YrbL is a bacterial cytoplasmic protein, and the chain used here may be one domain of it. Its site combines loops rich in hydrophobic side chains with a helical stretch carrying many basic ones. The binder was a 63-residue, two-helix minibinder. Nothing here was made or assayed, so all structures and binding effects are predictions.

Target sequence: MRLVSNPGEIIQIDTDPIGVGVERVCYVHPYDSNNIIKISRKKTLQTTREIKYYTKLIKRKNVSFDHLPNFYGTVKTNLGDGFVVELIRDYDGEISKSLNWQLKNGLPLTALPDYLDELKNYFLNNLIIFNYDMRANNLLFQKTSENNARLVLIDGLGDVVYIKWLNMFPSHVREKIHRRFERFTRKLYSAFS

Starting binder: MRRRDDDDEAIAAFYRLMRRFDRLVDLVKGGDADDEERALYARNRGVFLYLSRLFERFLRRRR

Modelled complex:
Amino acid sequence: MRLVSNPGEIIQIDTDPIGVGVERVCYVHPYDSNNIIKISRKKTLQTTREIKYYTKLIKRKNVSFDHLPNFYGTVKTNLGDGFVVELIRDYDGEISKSLNWQLKNGLPLTALPDYLDELKNYFLNNLIIFNYDMRANNLLFQKTSENNARLVLIDGLGDVVYIKWLNMFPSHVREKIHRRFERFTRKLYSAFS
Amino acid sequence: MRRRDDDDEAIAAFYRLMRRFDRLVDLVKGGDADDEERALYARNRGVFLYLSRLFERFLRRRR
Repeated sequence: MRLVSNPGEIIQIDTDPIGVGVERVCYVHPYDSNNIIKISRKKTLQTTREIKYYTKLIKRKNVSFDHLPNFYGTVKTNLGDGFVVELIRDYDGEISKSLNWQLKNGLPLTALPDYLDELKNYFLNNLIIFNYDMRANNLLFQKTSENNARLVLIDGLGDVVYIKWLNMFPSHVREKIHRRFERFTRKLYSAFS
Repeated sequence: MRRRDDDDEAIAAFYRLMRRFDRLVDLVKGGDADDEERALYARNRGVFLYLSRLFERFLRRRR
């Protein structure tokens, strides 16, 4: 069974979703429970640009996916068009919770600096752009051991602003990452302090 | 002839202008812009899109 469709093939989903948001509904992939299908409620420019960004990333030979779900392409389903990504699980097999959930459920702000630095360095080292409005709900807190974790960006990959050709220049990309990450952390600490 | 030096300076100046406006767009979209910045964005958005498309075509020709 393939993770993505052959031409004309429609993947059948007959299960309840594992996540429902304003823009998207997520289902465990019927052929492989290590993956999910994200189905858009409405076709949006942001979703189209995110899929294109993932598609370009998987073609780069030296990019790490340590802080992104693996991406497998687009699919057609009985519930609409979507795309396939890795289902992020903790080391014990449970589906990872968002950073937002963790902060509401006991993760102290004092635990964040090293995880945030690691995530920021990942974006800088790989020149990976995330959208201007990244927030704690866009990140999963994936437990990698009893006492360790990493942040995984699951929504808002890529850039939706107009002047995309500027993103060909590493110094511009790094400046944008610094600016957007500072905004994210400032708003994060403000919301949970 | 200093024509090449003048062209390089113009390209650099245009690049800096585009970066400034990209930062302005980011501040507006991210909710960090003040009233003056929002007005500047609204006033200049169309011109920036036009200029950006022209420059992108220029860059493609030069490879």

Each candidate was built on the best design so far, the template, and compared with it.

The first candidate combined D26Y and F55M. Binder D26 had formed salt bridges with target R179, R180 and R183, while F55 lay against target W165. In the models, the pair appeared to compromise binding severely. M55 still met W165, and Y26 rested against Y132, R180 and R183, but the salt bridges were gone. Losing a carboxylate among those arginines was the likelier cause.

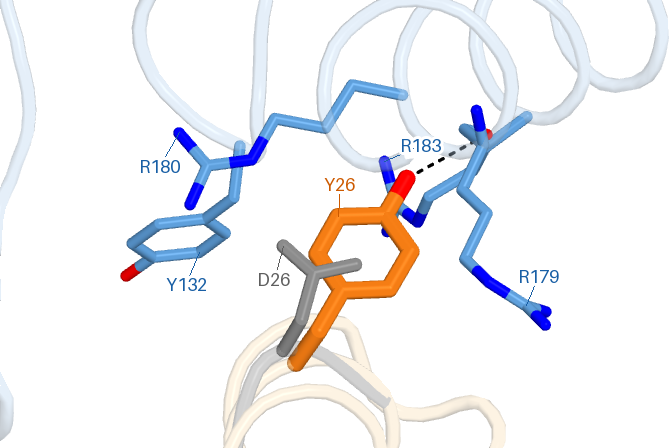
D26Y beside target Y132, R179, R180 and R183, with the old side chain gray, the new one orange and target residues blue. Only one of the repeated predictions is pictured each time, with dashes for its possible hydrogen bonds; the description keeps to bonds found in a majority of the models.

Y15G and D22Y replaced a ring touching target L166 and F169 and an aspartate bonded to H172 and K176. This was likely a far poorer binder than the template, by prediction. G15 only grazed L166, and Y22 reached V161 and I163 but gave up the K176 salt bridge. Stripping the hydrophobic cover at 15 and adding bulk at 22 could both have hurt.

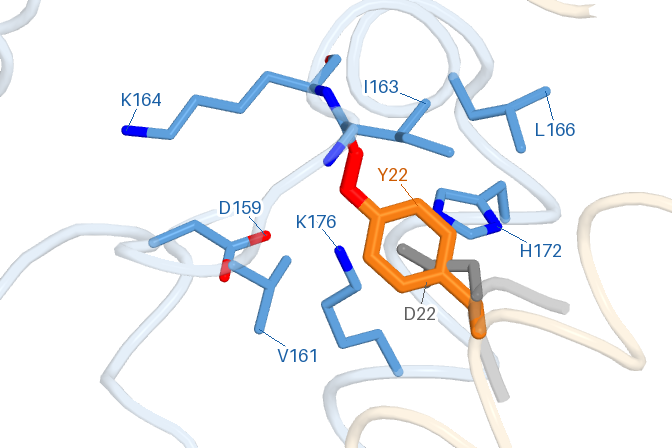
D22Y among target V161, I163, L166, H172 and K176.

R23K and R45D altered one arginine close to target R179 and another hydrogen-bonded to Y162. Predicted binding was on par with the template. K23 stayed against R179, and D45 made a backbone hydrogen bond with Y162. Tolerance of a charge reversal suggested that R45 contributed little.

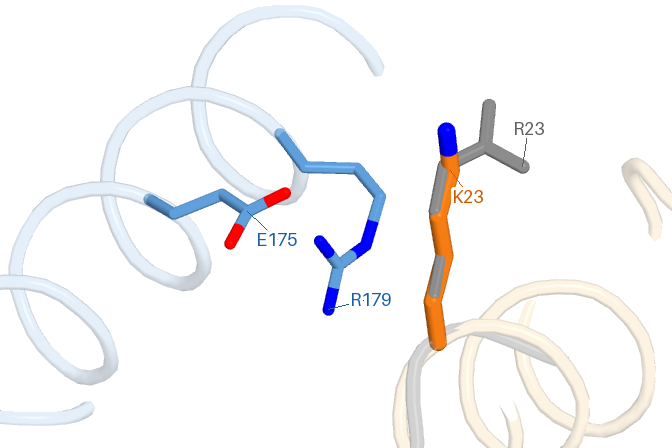
R23K with target E175 and R179.

F55V and E56W changed neighbors that both leaned on target W165. Their computed effect appeared neutral. Both replacements kept that contact, so this edge of the interface seemed permissive about size.

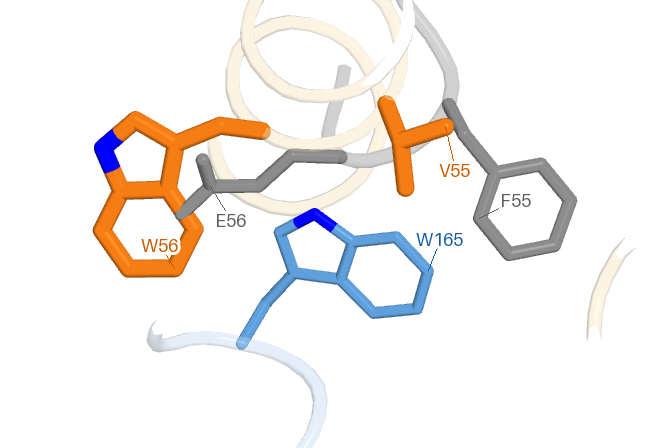
E56W and F55V beside target W165.

Next came Y15D, K29R and R45A, at positions touching target L166 and F169, Y132, and Y162, respectively. The models made this a poorer binder. R29 kept Y132, A45 lost Y162, and D15 only brushed W165 and L166. Binder M18 also slipped off L166, and R19 lost its salt bridge to E175. Since position 45 had already tolerated a change, I suspected the loss of the ring at 15.

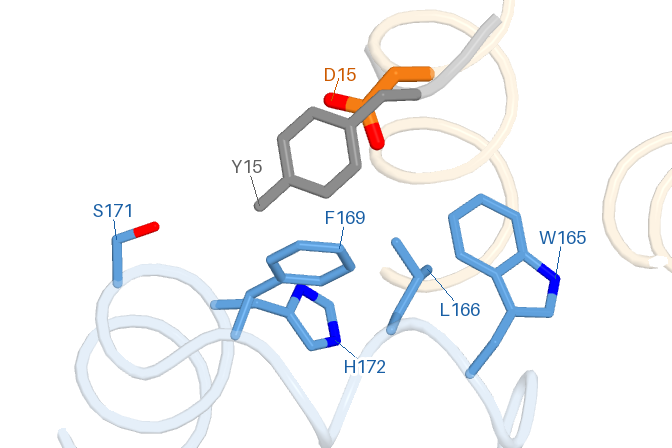
Y15D near target W165, L166 and F169.

F14S and R45M replaced a ring that grazed target W165 and, again, the arginine on Y162. Binding was expected to match the template's. S14 made no lasting contact and M45 lay against Y162, consistent with both positions being peripheral.

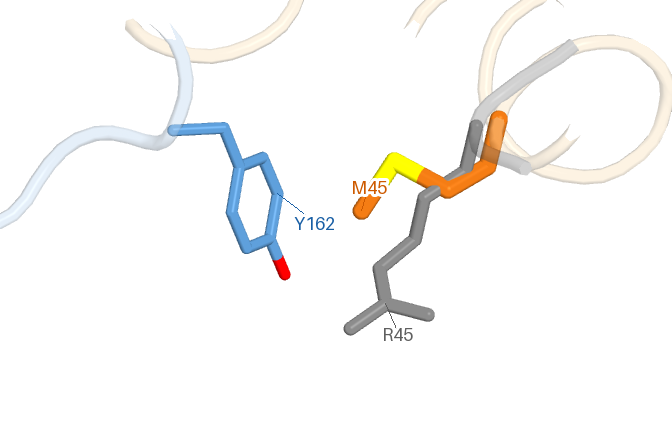
R45M beside target Y162.

D22Q and D26N turned the acids paired with target K176 and with R179, R180 and R183 into amides. Predicted binding appeared badly compromised, and the binder could no longer be placed reliably. Amides can hydrogen-bond but cannot form salt bridges, so lost charge was a plausible cause, though the changes were not separated.

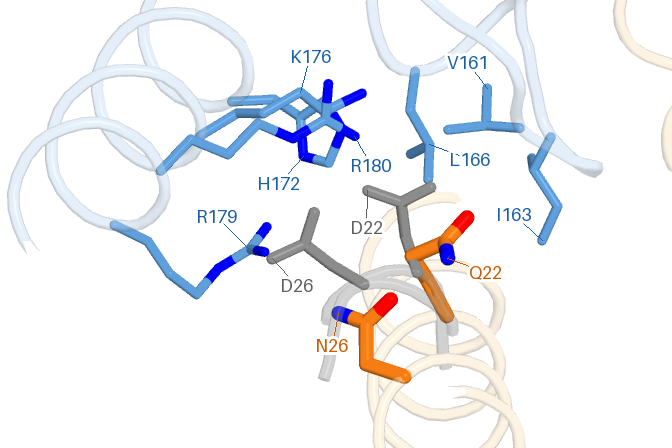
D22Q and D26N with target H172, K176, R179 and R180.

K29F, at a lysine resting on target Y132, was paired with F55V, against W165. This was likely a better binder in the models, and it became the template. F29 touched both Y132 and V161, while V55 kept W165. F55V had appeared in a neutral candidate, which pointed tentatively to F29, whose ring suits those nonpolar surfaces better than a charged lysine.

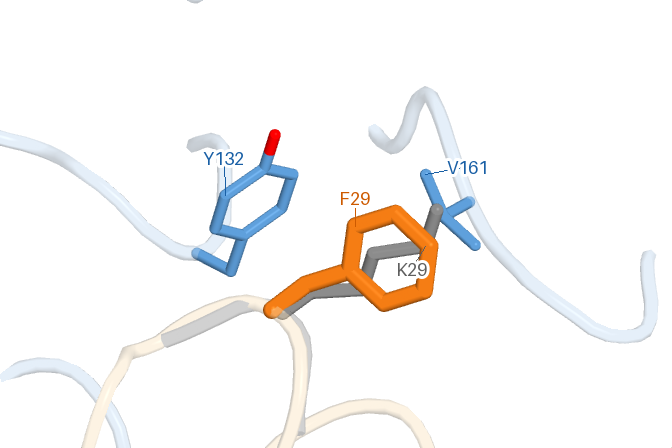
K29F beside target Y132 and V161.

With both changes retained, the following candidate added F21W, V47S and L49M. F21 had grazed target I163, and the other two made no regular contact in this template. The changes presumably left predicted binding level. W21 settled on I163, M49 reached Y162 and S47 stayed clear, so extra contact alone was evidently not enough.

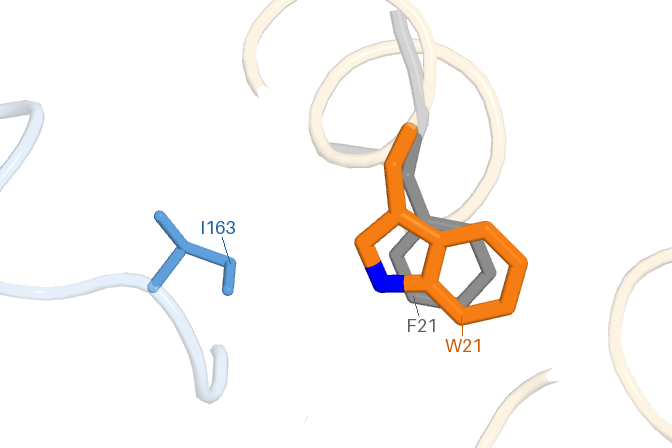
F21W beside target I163.

F14H and L27F involved residues that only skimmed target W165 and R183. The calculations indicated a severe loss of binding, with no dependable placement of the binder. Such light original contacts did not explain it.

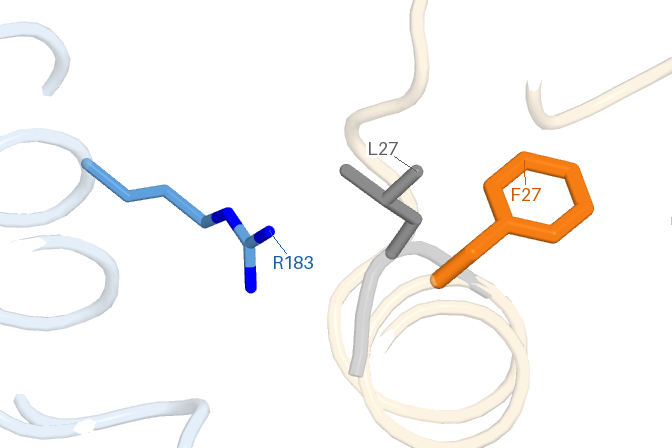
L27F near target R183.

L27E and G30V changed that same leucine and a glycine whose backbone hydrogen-bonded to target K187. The result was predicted to bind less well. E27 found no partner, and V30 pressed on Y132 and R183. Binder D26 lost its close packing with R179 and R180, and R19 its salt bridge to E175, as though the added side chain at 30 had shifted the helix.

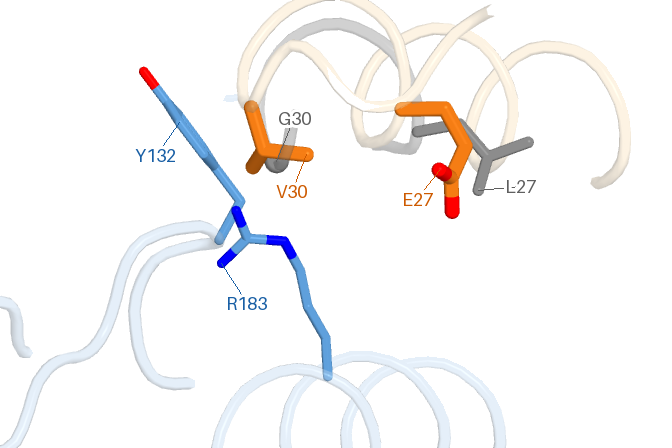
G30V and L27E with target Y132 and R183.

D22A, V25I and F48V were tried together. D22 had bonded to target H172, K176 and the I163 backbone, V25 touched V161, and F48 had no persistent partner. Computed binding was superior, and all three changes entered the template. A22 made only glancing contacts, but I25 now spanned V161 and I163, V48 met I163, and binder L59 reached M168. Closer hydrophobic packing around I163 may have outweighed the lost polar bonds, although no change was isolated. The acid at 22 was dispensable here, which made D26N the stronger suspect in the earlier amide pair.

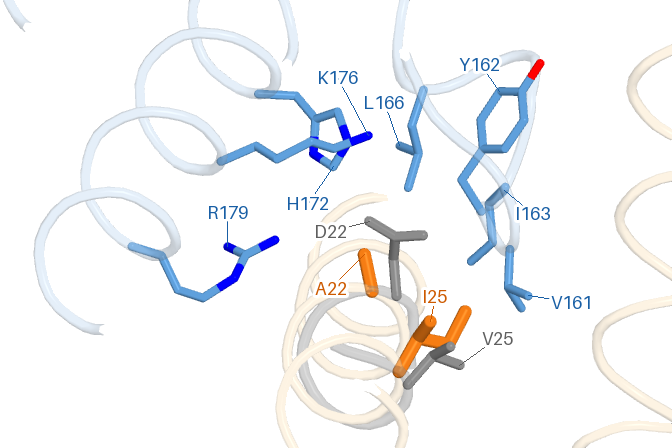
D22A and V25I among target V161, I163, L166, H172 and K176.

R45F and Y50R changed residues with no sustained target contact in this template. Modelled binding appeared to suffer greatly, and no reliable complex emerged. The contacts offered no explanation, though an effect on the binder's own fold was possible.

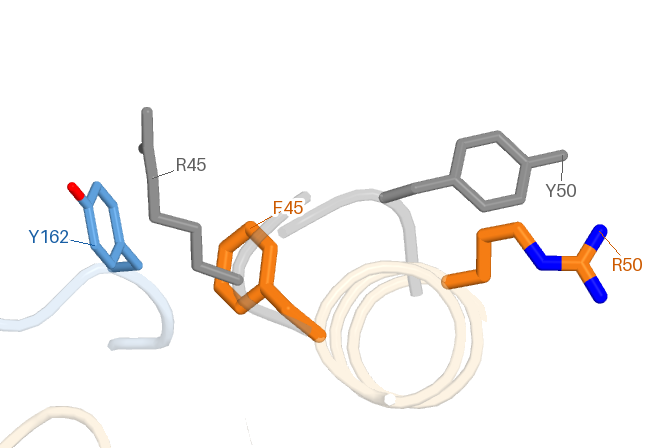
R45F and Y50R with target Y162.

M18H came with R62L and R63Q. M18 had nestled against target W165 and L166, while the terminal arginines had no regular partners. This was likely a much poorer binder by prediction, with its position left uncertain. A polar imidazole would plausibly fit that hydrophobic patch less well than a flexible methionine.

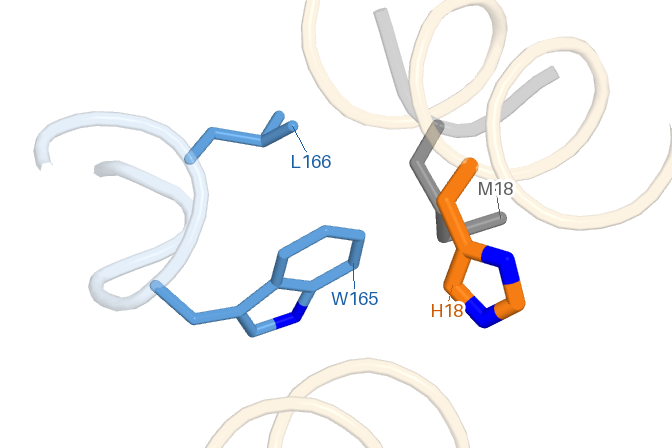
M18H with target W165 and L166, the variant laid onto the earlier design's pose.

D5E, N44D and L49M all fell at positions without lasting target contact. Together they presumably made the binder far inferior, as the models could not settle on a binding mode. L49M had been tolerated in another combination, and the interface gave no clear reason for the loss.

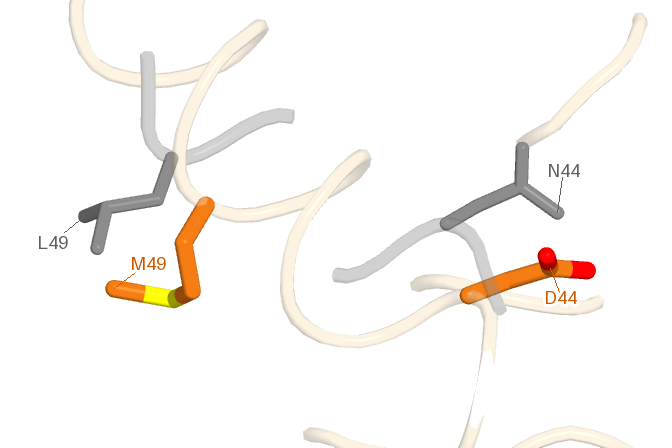
L49M and N44D, the variant laid onto the earlier design's pose, with no target residue close enough to draw.

M18H returned with R19S. Beside the methionine on target W165 and L166, R19 had lain along L166 and H172, hydrogen-bonded to S171 and formed a salt bridge with E175. Predicted binding appeared heavily compromised, without a trustworthy placement. Serine is probably too short for those interactions, but M18H might have been enough to explain the result.

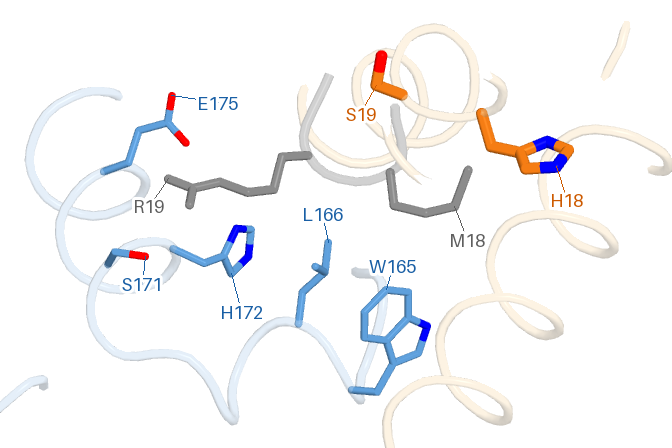
R19S and M18H with target W165, L166, S171, H172 and E175, the variant laid onto the earlier design's pose.

Another candidate joined M18H and R19S, at those same contacts, to R45F, where the arginine had no stable partner. It too was predicted to be a far poorer binder and could not be placed convincingly. Disruption at 18 and 19 was again the likeliest reason.

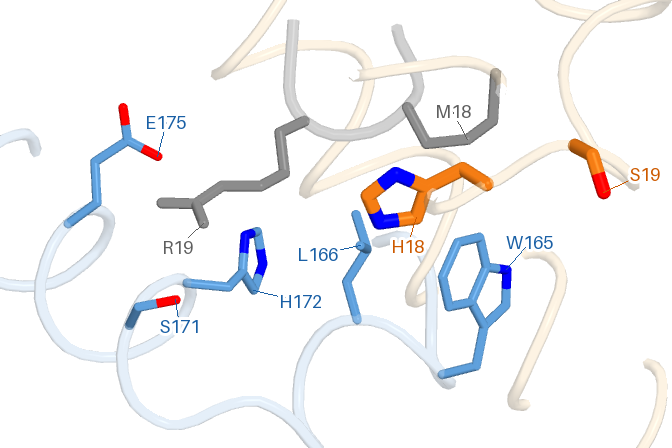
R19S and M18H near target W165, L166 and E175, the variant laid onto the earlier design's pose.

The best design overall carried D22A, V25I, K29F, F48V and F55V. It was predicted to bind better than the start, with a confidently modelled interface.

Final binder: MRRRDDDDEAIAAFYRLMRRFARLIDLVFGGDADDEERALYARNRGVVLYLSRLVERFLRRRR

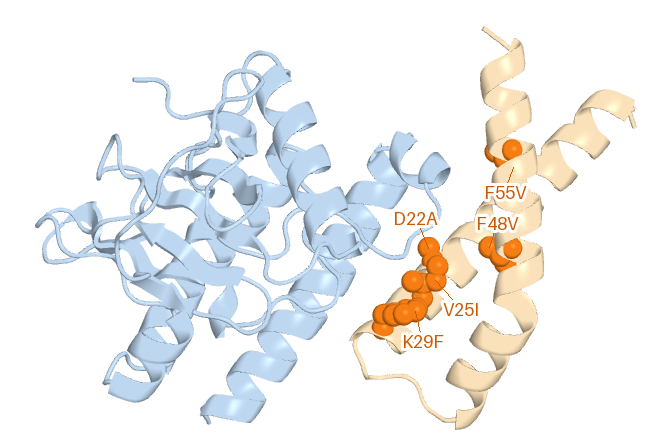
The final complex, with the target pale blue, the binder pale orange and side chains differing from the start as orange spheres.

For this target, the predictions favored a first helix that matched hydrophobic and charged patches in turn. Binder Y15 and M18 provided bulky, largely nonpolar cover for target W165 and L166, with Y15 extending to F169. Hydrophobic I25, F29 and V48 covered target Y132, V161 and I163, alongside a small residue at 22. A long basic side chain at binder 19 suited target S171 and E175, and an acid at 26 suited R179 and R180. Binder D32, never varied, paired with target R183, R186 and K187.

Positions 55 and 56 tolerated different sizes against target W165. The predictions argued against removing the ring at 15, putting histidine at 18, shortening 19, neutralizing 26 or adding bulk at 30, although each was tried only alongside other changes. They also favored caution away from the interface, where some combinations brought large computed losses.